Interviewer: The starting design is an 86-residue minibinder against 2-amino-4-hydroxy-6-hydroxymethyldihydropteridine diphosphokinase, a folate-pathway enzyme from Gammaproteobacteria.

The target sequence is: MHRVYVSLGSNINRFQHIGAALDALDERFSPLTISKVYDCQPIGFIGDNFLNLVVGFDSQLSVGEIMNVLHEIEDNNNRQRTGPKFGARTLDIDILLYDNLVGVIDGVTLPRGEIIENAFVLLPLTDIAGDKIHPELNVTYNSLWQSYNQTSQHLSEIEFIWQKRKIS

The starting binder is: GRYHLTPAEEINYRNQRRLIKLLVEFLKVKGGELSPKDWEEFTVFFLWKMSEAFEKIPPEDARDMTEEELKRFIEEVWEEFLRRIQ

The predicted pose of the binder on its target:
Amino acid sequence: MHRVYVSLGSNINRFQHIGAALDALDERFSPLTISKVYDCQPIGFIGDNFLNLVVGFDSQLSVGEIMNVLHEIEDNNNRQRTGPKFGARTLDIDILLYDNLVGVIDGVTLPRGEIIENAFVLLPLTDIAGDKIHPELNVTYNSLWQSYNQTSQHLSEIEFIWQKRKIS
Amino acid sequence: GRYHLTPAEEINYRNQRRLIKLLVEFLKVKGGELSPKDWEEFTVFFLWKMSEAFEKIPPEDARDMTEEELKRFIEEVWEEFLRRIQ
């Protein structure tokens, strides 16, 4: 079994698409460890806010096999859009961590650079993996969060109901 | 990512990714000179200094930095850290 963390994000029908993504992940990878859900202001453009969260699970699948499952989930949430010219995706799911692997594995860069770069990834990751160590920097994610300039991105915890229970 | 970044923000994040990669290599060489506690303190100190420095760059001045400039930044922060722990 391998420990996997993924990020989820959506800014179009975001509650619907995040709910659908959680259902699909639960069907495939149960049990899930689910962070709080955050409402995130868009950076550098005018648009709807994002929902962002991190989900952890165990799997025997390889990095590449997990990537294929995540792409299928994204496609199932994007099937209502027309053609390749249709613009923005309704759901993004990205692999953040796979055990302590470092490097490019099955075309996936691990650990994902956004962990360090973006509060909307790091903060929810700390909710469920704060004591874990970044395998390149050898510091905990809690320590990374303490070093982060928390005024650079605007995040707030938001209520989210999933399967008729409050997860956030 | 999922956020639309301005061209200046994209440049600055690209520089920071490059800087992190160089820091990892620097720590492979220099990290044996620090206790585990000092290593963690330096890493946290460095990430704070990096974030602070890039925030101060006016958008019109954002550009891809040279490898020499990035290495110099690491060396300057390293020397500042060493002075603080004397």

How does it sit?

Designer: All the structures and binding effects we discuss are computed predictions, not laboratory measurements. The binder's second helix lays Trp39, Glu40, Thr43, Val44, Trp48 and Glu55 along the target from Leu137 to Asn149. From its first helix, Arg17 forms a salt bridge with target Glu117, and Val24 rests against target Glu136. In its opening loop, Tyr3 and His4 reach a patch containing target Phe45, Phe50 and Phe120.

Interviewer: The first mutant combines R2F and V24N. Binder Arg2 hydrogen-bonds to target Ser7, and Val24 has that contact with Glu136. What happens?

Designer: Predicted binding is greatly reduced, so the start remains the working design. The mutant cannot be placed reliably on the target. Losing a polar contact in the loop or a nonpolar one on the helix could matter, but the two effects cannot be separated.

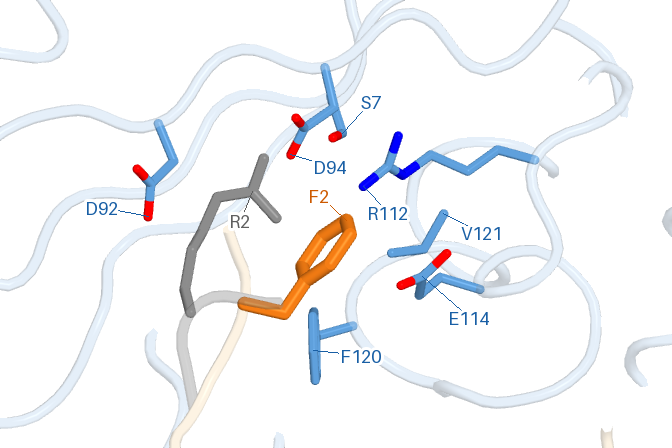
R2F near target Ser7, Asp92 and Arg112, with the old side chain gray, the new one orange and target residues blue. Only one of the repeated predictions is pictured each time, with dashes for its possible hydrogen bonds; some don't hold up in repeat predictions, and the text doesn't count them.

Interviewer: What about E40N? Binder Glu40 lies against target Val139 and hydrogen-bonds to Ser143.

Designer: That is expected to hurt, and Glu40 stays. No dependable pose emerges, so I can only suggest that the shorter, uncharged asparagine fails to reproduce glutamate's fit.

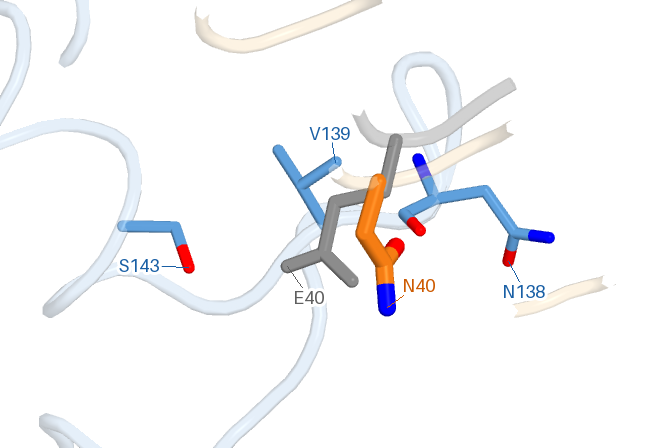
E40N beside target Asn138, Val139 and Ser143.

Interviewer: Suppose R2K comes with W48L, altering the arginine at target Ser7 and the tryptophan lying across target Ser147 and Asn149.

Designer: The pair is predicted to be neutral, and neither is kept. Lys2 only grazes target Phe50, Asp92 and Arg112, while Leu48 just reaches target Ser147. The original contacts may contribute little in this pose.

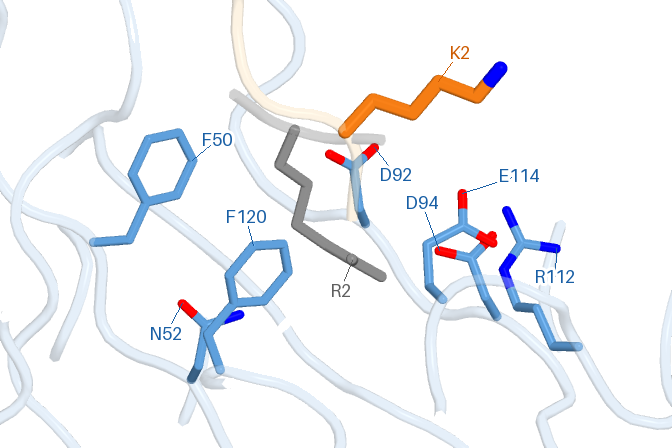
R2K with target Phe50, Asp92 and Arg112.

Interviewer: Y3F removes a hydroxyl from the binder's loop, where Tyr3 touches target Pro42, Ile43, Phe50 and Phe120. Does it matter?

Designer: Predicted binding is essentially unchanged, so Tyr3 remains. Phe3 lies against target Arg89 instead, and binder Thr6 meets target Gly44. The loop seems able to trade one set of contacts for another.

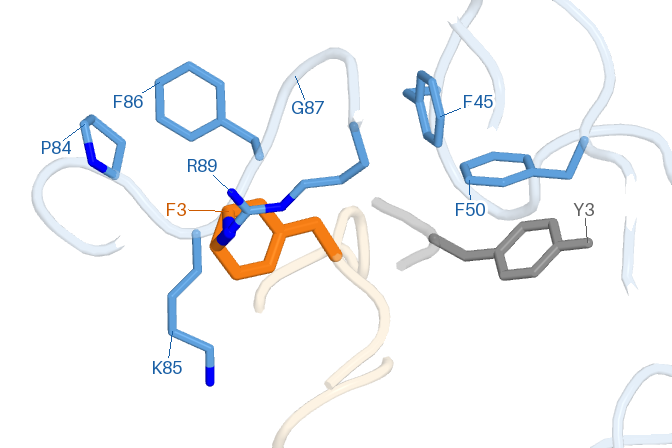
Y3F among target Phe45, Phe50 and Arg89.

Interviewer: On the second helix, binder Ser51 makes only faint contact with target Asn149. How does S51R fare?

Designer: Computed binding goes up sharply, and this becomes the working design. Arg51 hydrogen-bonds to the backbone of target Ile116 and Ser147, makes further hydrogen bonds to Ser147 and Tyr148, and lies against Tyr148. Its length and multiple donors probably let it bridge two stretches of the target that serine cannot span.

The pose also shifts. Binder Glu40, Val44 and Leu47 gain packing against target Ser143, Gln146 and Ile116, respectively. Binder Tyr3 leaves target Phe120, and binder Glu55 loses its hydrogen bond to target Asn149.

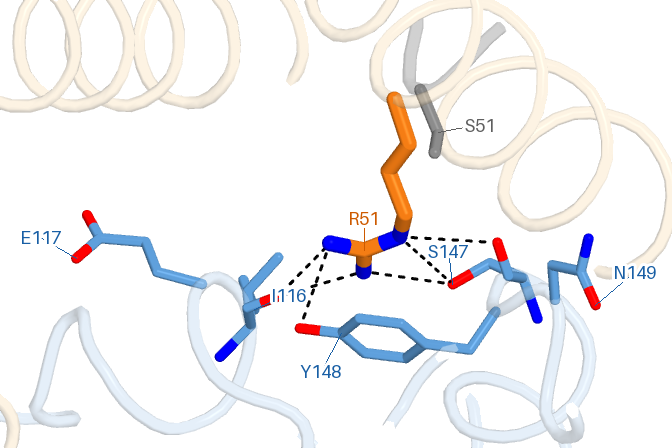
S51R with target Ile116, Ser147, Tyr148 and Asn149.

Interviewer: Binder Glu40 now rests on both target Val139 and Ser143, still hydrogen-bonding to the serine. What does E40D do?

Designer: It gives a much poorer predicted binder and is dropped. Asp40 retains the hydrogen bond and the Val139 contact, but not the packing against Ser143. Binder Leu47 also loses target Ser147, and binder Trp48 loses target Tyr148 and Asn149. Since the charge is the same, glutamate's extra methylene probably helps the helix sit properly.

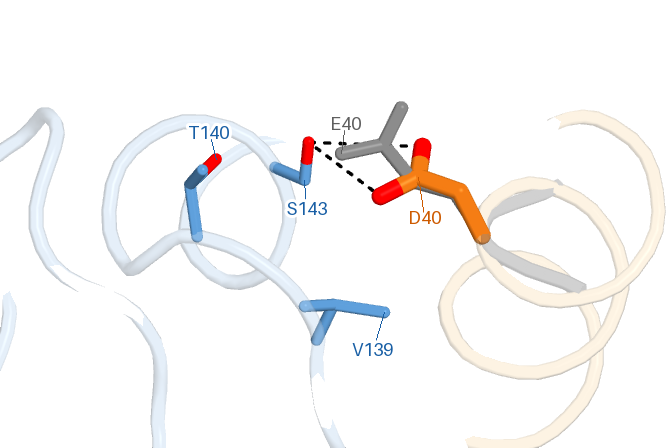
E40D beside target Val139, Thr140 and Ser143.

Interviewer: And G1P? The binder's first residue brushes target Phe50, Asn52, Asp92 and Phe120.

Designer: Computed binding holds about level, and glycine stays. Pro1 skims target Arg89 and Asp92. Binder Tyr3 gains target Ile43 and Phe120, while binder Trp48 loses target Tyr148 and Asn149, so gains and losses may cancel.

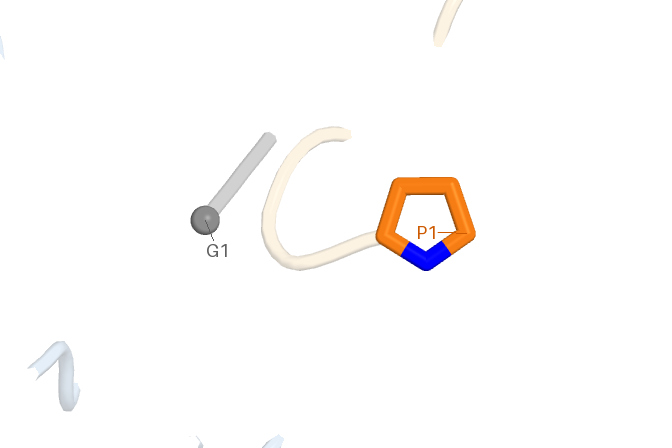
G1P, with the old binder laid onto the new pose and no target residue close enough to draw.

Interviewer: R51E replaces the arginine linking target Ile116, Ser147 and Tyr148. What follows?

Designer: It is predicted to be strongly deleterious, so Arg51 is retained. Glu51 merely rests against target Asn149, and binder His4, Val44 and Leu47 lose contacts with target Phe45, Gln146 and Ser147, respectively. A carboxylate cannot donate hydrogen bonds to backbone carbonyls, which likely explains why this polar side chain is no substitute.

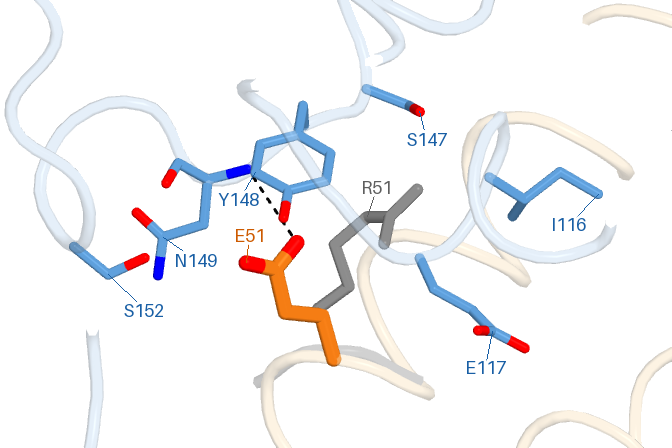
R51E near target Ile116, Ser147, Tyr148 and Asn149.

Interviewer: Take R17N with L47H. Binder Arg17 pairs with target Glu117, and binder Leu47 sits against target Ile116 and Ser147.

Designer: Computed binding goes down steeply, and both are discarded. There is no trustworthy pose to inspect. Removing a salt bridge and putting a polar ring beside an isoleucine are each plausible causes.

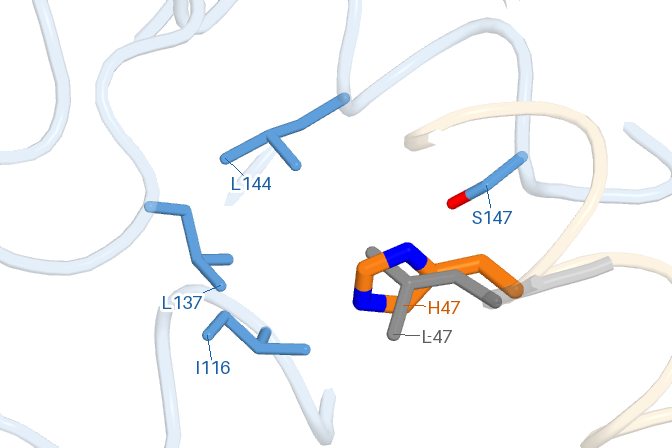
L47H laid onto the earlier design's pose, near target Ile116, Leu137, Leu144 and Ser147.

Interviewer: What if L47N alone alters that contact with target Ile116 and Ser147?

Designer: Predicted binding is again greatly reduced, and Leu47 stays. The placement is uncertain here too, but this time position 47 is isolated. With target Ile116, Leu137 and Leu144 nearby, I infer that a polar amide suits this greasy site poorly.

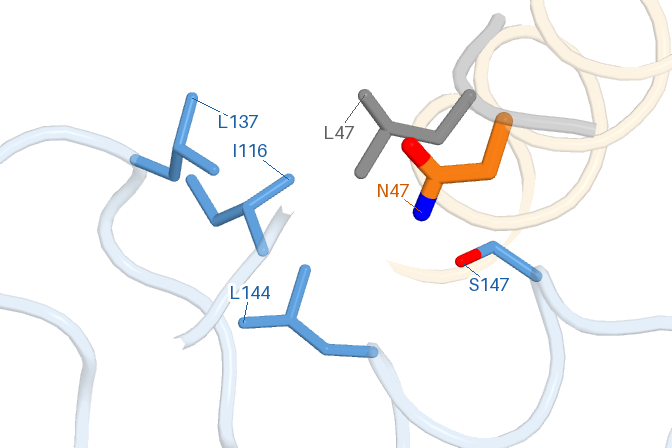
L47N laid onto the earlier design's pose, with target Ile116, Leu137, Leu144 and Ser147.

Interviewer: On the first helix, binder Leu23 hardly reaches target Leu137. How about L23M?

Designer: This mutant is a poorer predicted binder and is set aside. Met23 has equally little contact with Leu137. Elsewhere, binder His4, Val24 and Leu47 lose target Phe45, Glu136 and Ile116, respectively. The binder's loop gains contacts with target Asn52 and Pro42, but brings Arg2 near the similarly charged target Arg112. The effect may be indirect, since the local contact doesn't explain it.

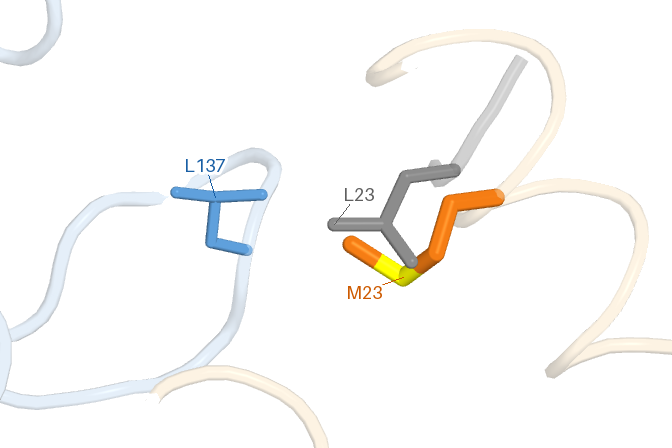
L23M beside target Leu137.

Interviewer: Now W39Y with T43V. Binder Trp39 touches target Asn138 and hydrogen-bonds to the Leu137 backbone, while binder Thr43 lies against target Leu137 and Val139.

Designer: Predicted binding is improved, and both join Arg51 in the working design. Tyr39 preserves the tryptophan's contacts and adds target Val139. Val43 meets the same residues as threonine, with a methyl in place of the hydroxyl, which plausibly suits those nonpolar neighbours. Either change, or both, could supply the gain.

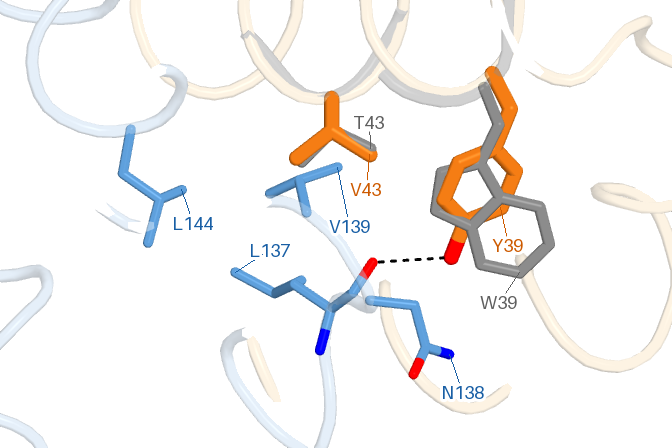
W39Y and T43V with target Leu137, Asn138, Val139 and Leu144.

Interviewer: What comes of G1R plus P7F? Neither binder Gly1 nor Pro7, at the start of the first helix, has a consistent target contact now.

Designer: Together they are predicted to be neutral and are not carried forward. Neither new side chain finds a stable partner, which probably accounts for the result. Binder Tyr3 loses target Phe50 at little apparent cost.

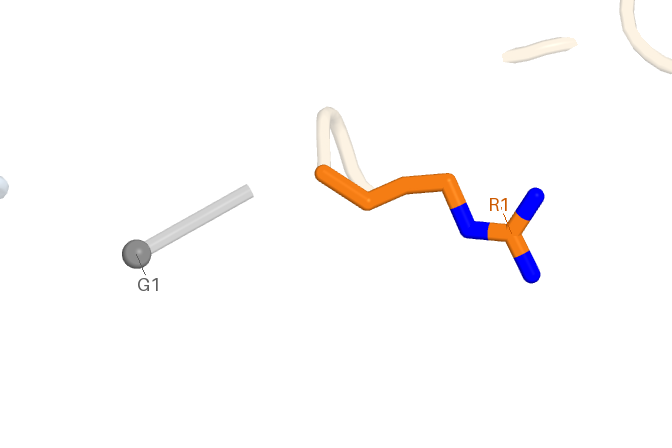
G1R, with the old binder laid onto the new pose and no target residue near enough to show.

Interviewer: Binder His4, in the loop, only brushes target Phe45 at this stage. What does H4Y do?

Designer: It leaves predicted binding about the same, so His4 stays. Tyr4 does settle against Phe45, but an added aromatic contact in this apparently adaptable loop seems to count for little.

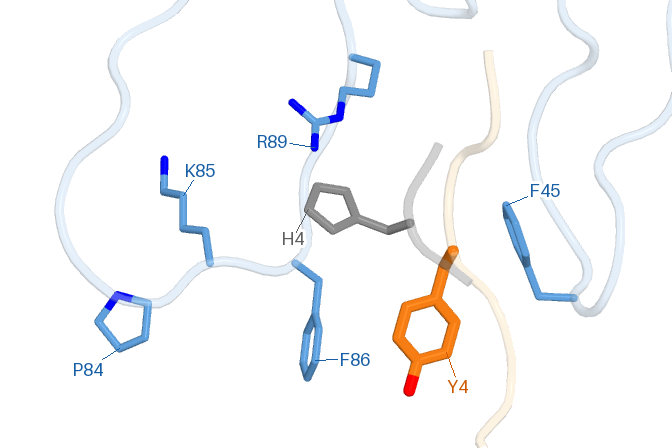
H4Y near target Phe45, Phe86 and Arg89.

Interviewer: Consider E40L with V43I. Binder Glu40 contacts target Val139 and hydrogen-bonds to Ser143, and binder Val43 touches target Leu137 and Val139.

Designer: That combination is expected to hurt considerably, and neither is adopted. Both new side chains keep the old packing partners, but Leu40 cannot make the hydrogen bond. Binder Val44 loses target Ser143, although binder Tyr39 gains packing against target Leu137. The missing bond, the added bulk at position 43, or both may be responsible.

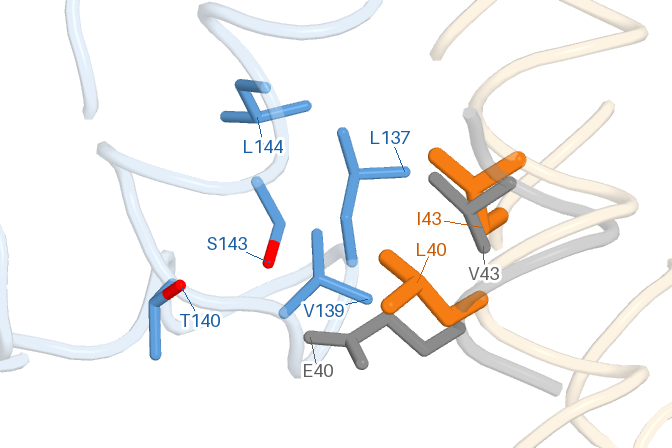
E40L and V43I with target Leu137, Val139 and Ser143.

Interviewer: And V24R with V43W? The first valine rests on target Glu136, the second on target Leu137 and Val139.

Designer: There is a large fall in computed binding, so both valines remain. Arg24 adds a salt bridge to Glu136, and Trp43 keeps valine's partners. However, binder Tyr39 loses its hydrogen bond to the target Leu137 backbone and its packing against Asn138 and Val139. The bulky indole may crowd out the tyrosine one helical turn away, though Arg24 could also contribute.

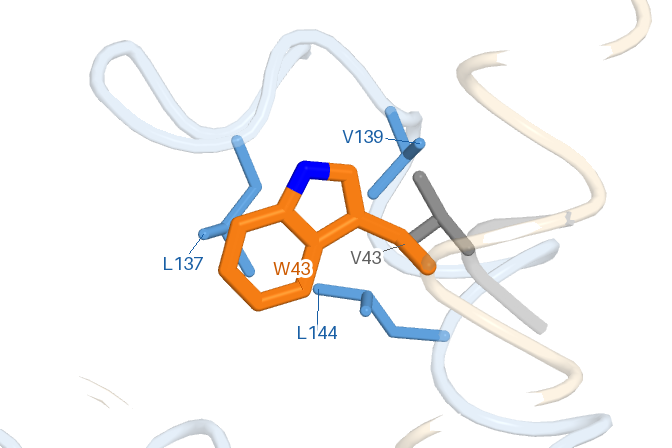
V43W beside target Leu137, Val139 and Leu144.

Interviewer: In the working design, binder Arg2 sits close to another positive charge, target Arg112. What about R2H?

Designer: Predicted binding is effectively unchanged, and Arg2 stays. His2 rests against target Asp92, while binder Tyr3 loses target Phe50. The repulsion may be mild, or its relief offset by the lost contact.

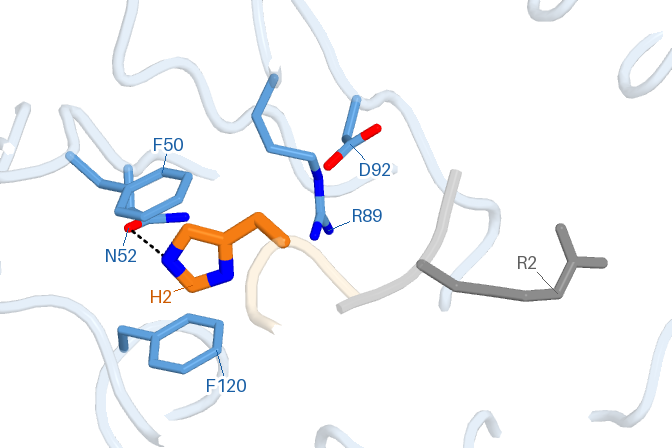
R2H, with the old binder laid onto the new pose, near target Phe50, Asp92 and Phe120.

Interviewer: Which design comes out best overall?

Designer: The one carrying S51R, W39Y and T43V. It is a far better predicted binder than the start, with a confidently modelled interface.

Its sequence is: GRYHLTPAEEINYRNQRRLIKLLVEFLKVKGGELSPKDYEEFVVFFLWKMREAFEKIPPEDARDMTEEELKRFIEEVWEEFLRRIQ

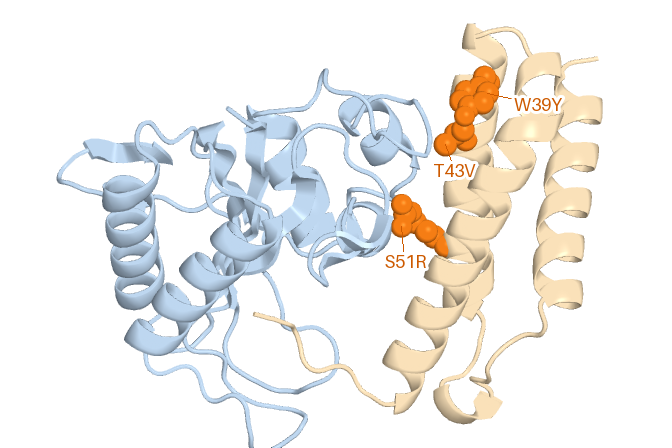
The whole final complex, with the target pale blue, the binder pale orange and side chains that differ from the start as orange spheres.

Interviewer: So what does this target want from a binder?

Designer: The predictions favor a helix lying along target Leu137 to Asn149. The clearest preferences are at three binder positions: arginine at 51, donating hydrogen bonds around target Ile116 and Ser147; nonpolar leucine at 47, against the same pair; and glutamate at 40, long enough to both touch and hydrogen-bond to target Ser143. Binder Tyr39 and a compact Val43 are favored as a pair over target Leu137 to Val139.

The first helix appears to support this, with Tyr13 hydrogen-bonding to target Asn118, Arg17 pairing with target Glu114 and Glu117, Ile20 on target Ile116 and Val24 on target Glu136, though no mutant isolates their contributions. Changes confined to the binder's first few residues make little difference.

On the binder, the predictions argue against an acid at 51, a polar residue at 47, a shorter side chain at 40 and methionine at 23. With less certainty, because those changes come in pairs, they also discourage a nonpolar residue at 40 and side chains bulkier than valine at 43.